Changing a minibinder against a DUF5071 protein

The target was a DUF5071 domain-containing protein from an unclassified Acidovorax, possibly just one domain of it. Its site was mostly helical, with many acidic side chains around a short hydrophobic stretch.

Target sequence: MIFDQLVALLDKPNDEVWGLIWSDDALAILERHHELLIPEILIAWKQWPMNRQEHLACILGEVGSEDERLLIIELMLAPDPAVRHRAEEALNEHVMTVDIAKRAVPTATGFKF

The starting minibinder, 74 residues long: MRRRFRRRYRRFLEFQRRNANSVVPLETIDLIEARAEQYRRAGGLDDSPELRRNAASVFSFLRELRRRAEAAAA

Structure prediction before any mutation:
């Protein structure tokens, strides 16, 4: 199950290899399957161990969807300060992702695709 | 791809700061270097002077870490 693959990566130890390697792989899964995954994560994340919650917050921000925004905002209220810190970083990334998508939208002045 | 590399570079800077004077295991250096080479081969690192400087900085620091690891093993 793709959900189980994501969780296995989020459960890696909180070390340099997570930060530079496994987080990259986890983000690729999330980006590819976000329409399925983010709604399920919204239901489950409060029951997750703190390490998994922190790692989740580490990979949010690049999807740009409203479900992603909601999840980030919920994690900004999480009990663990490390989770909240990563969620604040994710919100900054989310804002940039949404802004970039807005710039790609054609304008009324004749930009066509 | 370029934005994704910028986030990766910020995380690399955090790693560099934490390990400014550390000895990092060779297997960890190998994993990080292989991932950086993967990004280089994908062509995203040559698109601007900024990206080229950032990539050079990554590989330069990895060489320094490898030098330290090899010296520590001697």
């Amino acid at each position: 199950m793709i959900f189980d693959q994501l969780v296995a990566l989020l459960d890696k130890p909180n070390d340099e290899v997570w930060g530079l390697i496994w987080s990259d792989d986890a983000l690729a899964i999330l980006e590819r399957h976000h329409e399925l995954l983010i709604p399920e994560i919204l239901i489950a994340w409060k029951q997750w161990p703190m390490n998994r919650q922190e790692h989740l917050a580490c990979i949010l921000g690049e999807v740009g969807s409203e479900d992603e925004r909601l999840l980030i905002i919920e994690l900004m209220l999480a009990p663990d300060p490390a989770v909240r810190h990563r969620a604040e970083e994710a919100l900054n990334e989310h804002v940039m992702t949404v802004d970039i998508a807005k710039r790609a939208v054609p304008t009324a002045t004749g930009f066509k695709f | 791809m370029r934005r994704r590399f910028r986030r990766r570079y910020r995380r690399f800077l955090e790693f560099q700061r934490r390990n400014a004077n550390s000895v990092v295991p060779l297997e960890t250096i190998d994993l990080i270097e292989a991932r950086a080479e993967q990004y280089r081969r994908a062509g995203g690192l040559d698109d601007s002077p900024e990206l080229r400087r950032n990539a050079a900085s990554v590989f330069s620091f990895l060489r320094e870490l490898r030098r330290r690891a090899e010296a520590a093993a001697a």

All structures and binding changes described here were predicted by computation, not observed in experiments. Each design was made from, and compared with, the best so far, called the baseline.

The first design put phenylalanine in place of Arg4, serine in place of Arg18 and phenylalanine in place of Arg35. Computationally, it bound far less favorably than the baseline. These arginines, spread over the binder's first two helices, had formed salt bridges with target Glu31, Glu16, and the Asp24 and Asp25 pair, respectively. No reliable pose emerged, and no single change could be blamed.

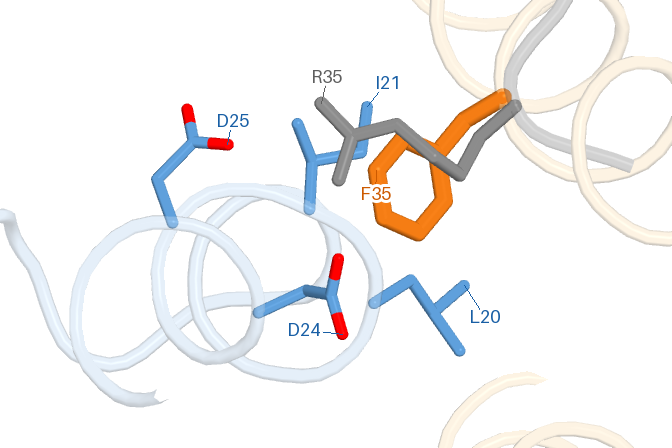
Phenylalanine (orange) in place of binder Arg35 (gray), with target Leu20, Ile21, Asp24 and Asp25 in blue. Here and below, any dashes link polar atoms that lie close in one sampled model; the discussion ignores those that don't recur across predictions.

With tryptophan in place of Phe15, predicted affinity turned out much lower. The phenylalanine, on the first helix, had rested against target Glu16 and Leu20. The variant could not be placed with confidence, perhaps because the larger ring fitted poorly.

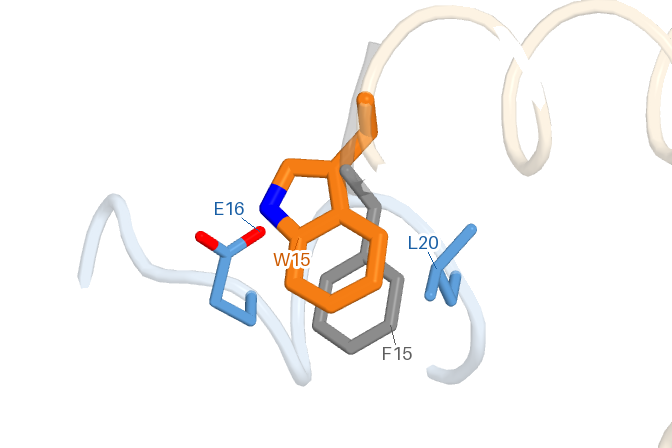
Tryptophan in place of binder Phe15, overlaid on the earlier pose beside target Glu16 and Leu20.

Alanine in place of Arg18 was classed as reducing predicted affinity. The arginine had paired with target Glu16, whereas alanine, short and uncharged, made no lasting contact.

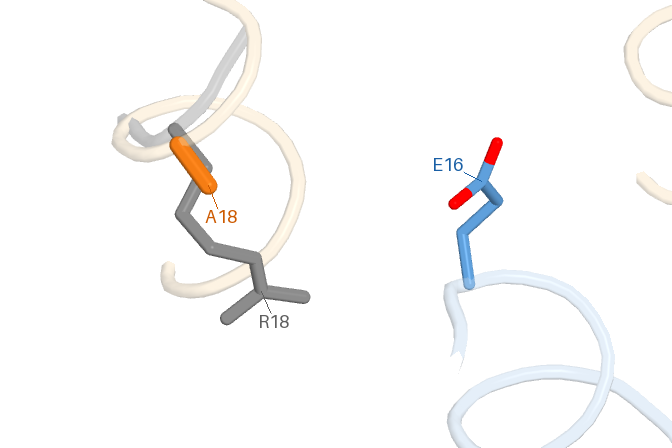
Alanine in place of binder Arg18, near target Glu16.

With tyrosine in place of Arg8, the modelled hold on the target was firmer, and this became the baseline. The first helix traded a salt bridge with target Asp24 for packing against target Leu20. Covering that hydrophobic side chain with a ring was probably worth more than the charge pair.

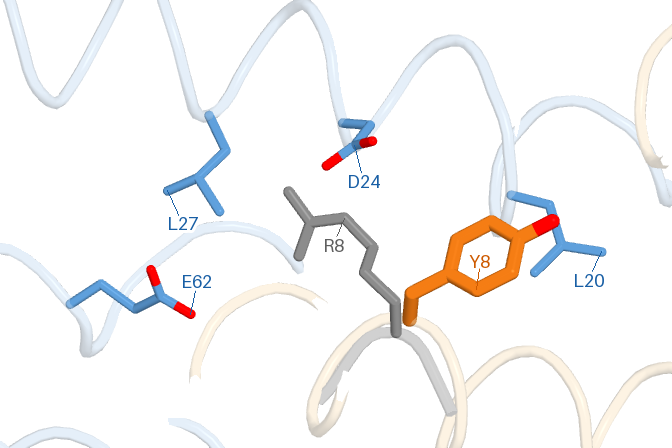
Tyrosine in place of binder Arg8, with target Leu20, Asp24, Leu27 and Glu62.

A design with tryptophan in place of Arg3, lysine in place of Glu14 and tryptophan in place of Phe15 was computed to bind far less favorably. Position 3 lost its hydrogen bonds and other contacts with target Glu93, Thr97 and Ile100. Lys14 gave up a salt bridge to target Arg86, while Trp15 kept phenylalanine's partners. Any of the three could have contributed, though Trp15 had already been costly alone.

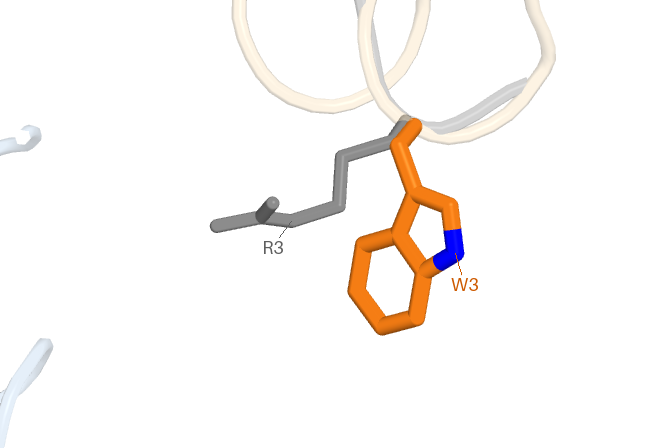
Tryptophan in place of binder Arg3, with the old binder overlaid on the new pose.

Predicted affinity fell with glutamine in place of Leu31, on the second helix. Leucine had only grazed target Val17 and Ile21, and glutamine packed against Ile21, so the contacts did not explain the drop.

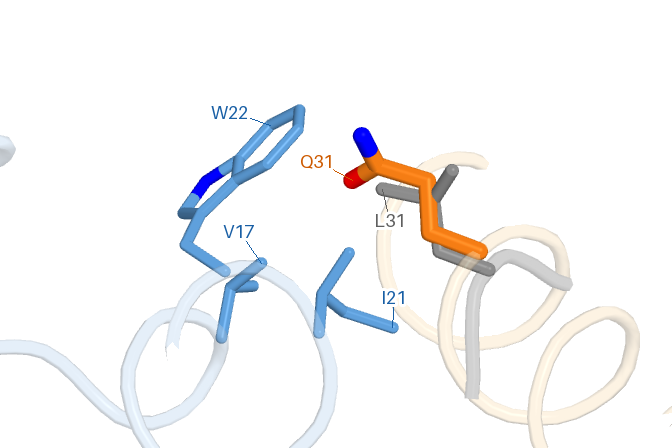
Glutamine in place of binder Leu31, with target Val17, Ile21 and Trp22.

Asparagine in place of Arg18 was predicted to be roughly neutral, and was not kept. The salt bridge with target Glu16 dwindled to a faint touch, while binder Arg35 gained packing against target Asp24. The bridge therefore seemed dispensable, and its loss alone could not explain alanine's result.

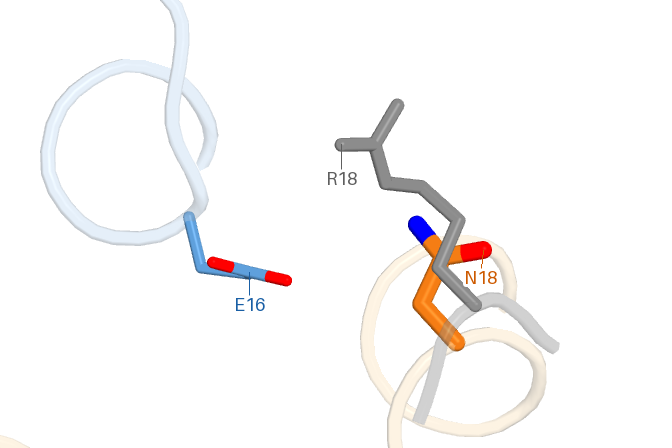
Asparagine in place of binder Arg18, near target Glu16.

With glutamate in place of Arg7, methionine in place of Phe12 and isoleucine in place of Arg35, the modelled hold was far looser. Arg7 had hydrogen-bonded to the target backbone at Cys58 and Leu60 and paired with Glu62. Phe12 had covered target Leu20, and Arg35 had engaged target Ile21, Asp24 and Asp25. No trustworthy pose remained. Making the binder less positive plausibly hurt against this acidic surface, but the changes were not separated.

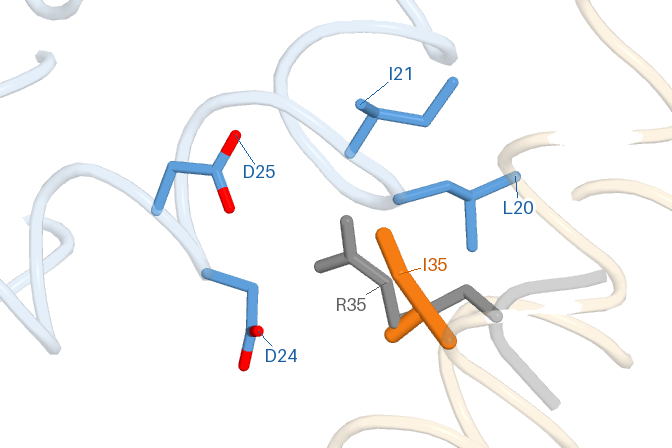
Isoleucine in place of binder Arg35, with target Leu20, Ile21, Asp24 and Asp25.

Computationally, the binder with phenylalanine in place of Glu14 bound less favorably. Glutamate had formed a salt bridge with target Arg86, despite lying near the like-charged target Glu89. The ring found no steady partner to compensate.

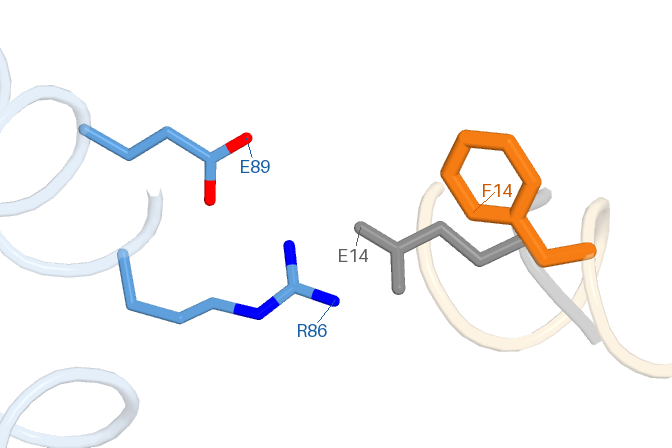
Phenylalanine in place of binder Glu14, with target Arg86 and Glu89.

Predicted affinity rose with isoleucine in place of Arg11, making a new baseline. Arginine had bonded to the backbone of target Cys58 and paired with Glu89, but sat near the target's positive Arg86. Isoleucine instead nestled against target Gly19 and Leu20. That packing, with less repulsion, may have outweighed the lost polar contacts, including binder Glu14's salt bridge.

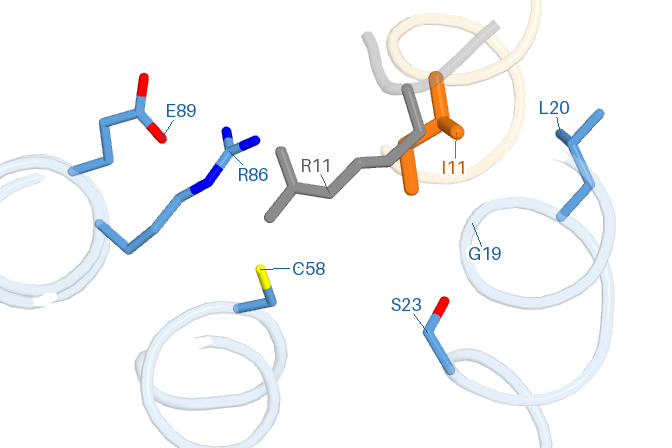
Isoleucine in place of binder Arg11, with target Gly19, Leu20, Cys58, Arg86 and Glu89.

Valine in place of Phe15 was classed as sharply reducing predicted affinity. It still touched target Glu16 and Leu20, but binder Arg18 and Asn19 lost their polar links to Glu16. With both larger and smaller replacements faring badly, phenylalanine's size and shape seemed to matter.

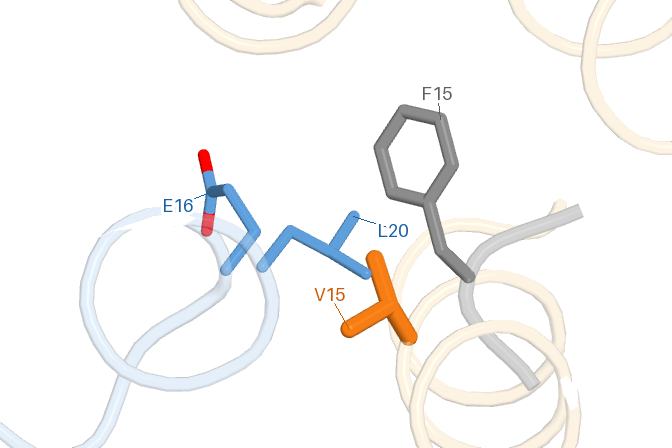
Valine in place of binder Phe15, with target Glu16 and Leu20.

With tryptophan in place of Tyr8, the modelled grip was firmer, and the change was carried forward. Tryptophan kept the packing on target Leu20, reached Asp24 and added a hydrogen bond to Leu20's backbone. Its broad ring carries an NH donor, which likely suited this partly hydrophobic, partly polar spot.

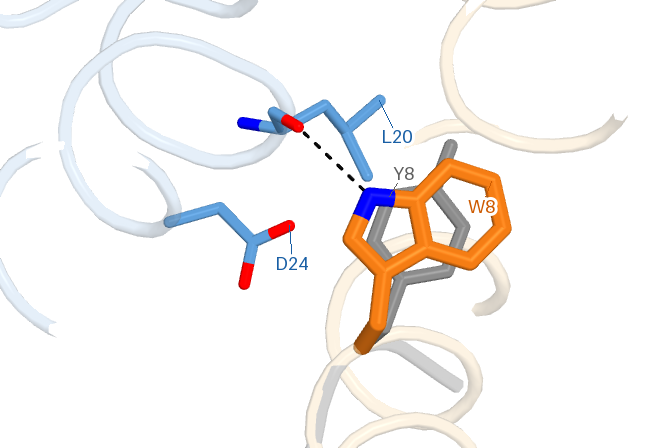
Tryptophan in place of binder Tyr8, with target Leu20 and Asp24.

A design with arginine in place of Ile11, isoleucine in place of Ala20 and glutamine in place of Leu31 was computed to bind more favorably, and became the baseline. Arg11 left target Gly19 and Leu20 to regain Cys58 and Glu89. Binder position 20, in a loop, had no steady target contact before or after, and position 31 stayed against target Ile21. Elsewhere, binder Arg7 gained contacts with target Leu60 and Glu93. Arg11 and Gln31 had each lost earlier comparisons, so context may have mattered, and no one change could take the credit.

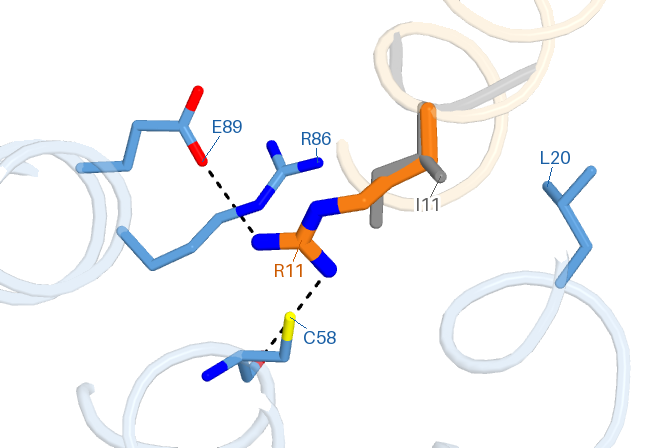
Arginine in place of binder Ile11, with the old binder overlaid on the new pose beside target Leu20, Cys58, Arg86 and Glu89.

With glycine in place of Phe15, valine in place of Thr28 and valine in place of Arg35, the predicted hold was much looser. The old side chains had together covered target Glu16, Val17, Leu20 and Ile21 and paired with Asp25. Their replacements only brushed the target, and the binder shifted, probably through the combined loss of support.

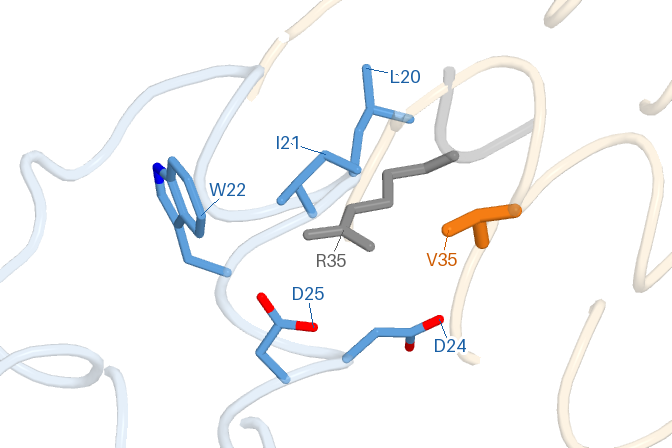
Valine in place of binder Arg35, with target Leu20, Ile21, Trp22, Asp24 and Asp25.

Computationally, the binder with glutamine in place of Glu14 bound less favorably. The salt bridge to target Arg86 faded to a slight touch, and binder Arg11 swapped target Glu89 for Gly19 and Ser23. Since glutamine nearly matches glutamate in shape, the charge was probably what counted.

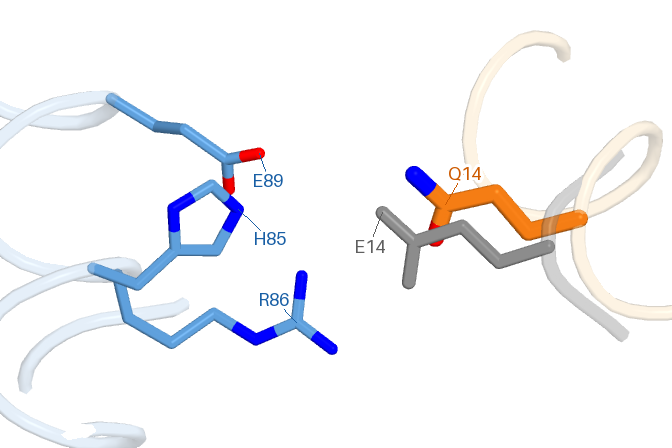
Glutamine in place of binder Glu14, with target His85, Arg86 and Glu89.

Arginine in place of Trp8 was classed as greatly reducing predicted affinity. It restored the salt bridge with target Asp24 but surrendered the packing and hydrogen bond at target Leu20, again suggesting that a ring served this position better.

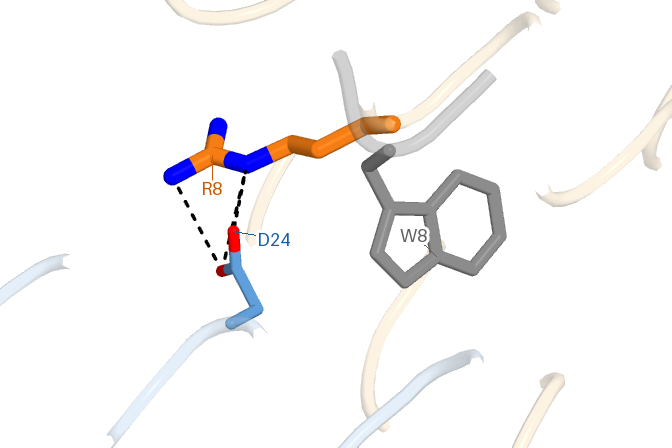
Arginine in place of binder Trp8, with the old binder overlaid on the new pose beside target Asp24.

The best design overall carried tryptophan in place of Arg8, isoleucine in place of Ala20 and glutamine in place of Leu31. It was predicted to bind far better than the start, with a confidently modelled interface.

Its sequence: MRRRFRRWYRRFLEFQRRNINSVVPLETIDQIEARAEQYRRAGGLDDSPELRRNAASVFSFLRELRRRAEAAAA

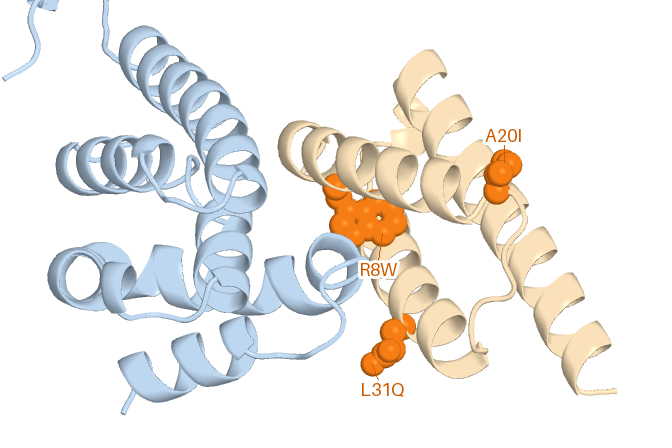
The final complex, with the target pale blue, the binder pale orange and side chains that differ from the start as orange spheres.

The predictions favored a binder that covered target Leu20 with aromatic rings: tryptophan at position 8 ahead of tyrosine or arginine, phenylalanine at 15, and the retained Phe12. Around these, binder arginines at 3, 4, 7, 10 and 35 met the target's acids, though none was changed alone, and glutamate was preferred at 14, opposite target Arg86. Position 11 accommodated isoleucine or arginine depending on context, and 18 tolerated asparagine better than alanine. The predictions argued against resizing Phe15, removing the ring at 8, neutralizing Glu14, or combining changes that stripped away the arginines facing acidic residues.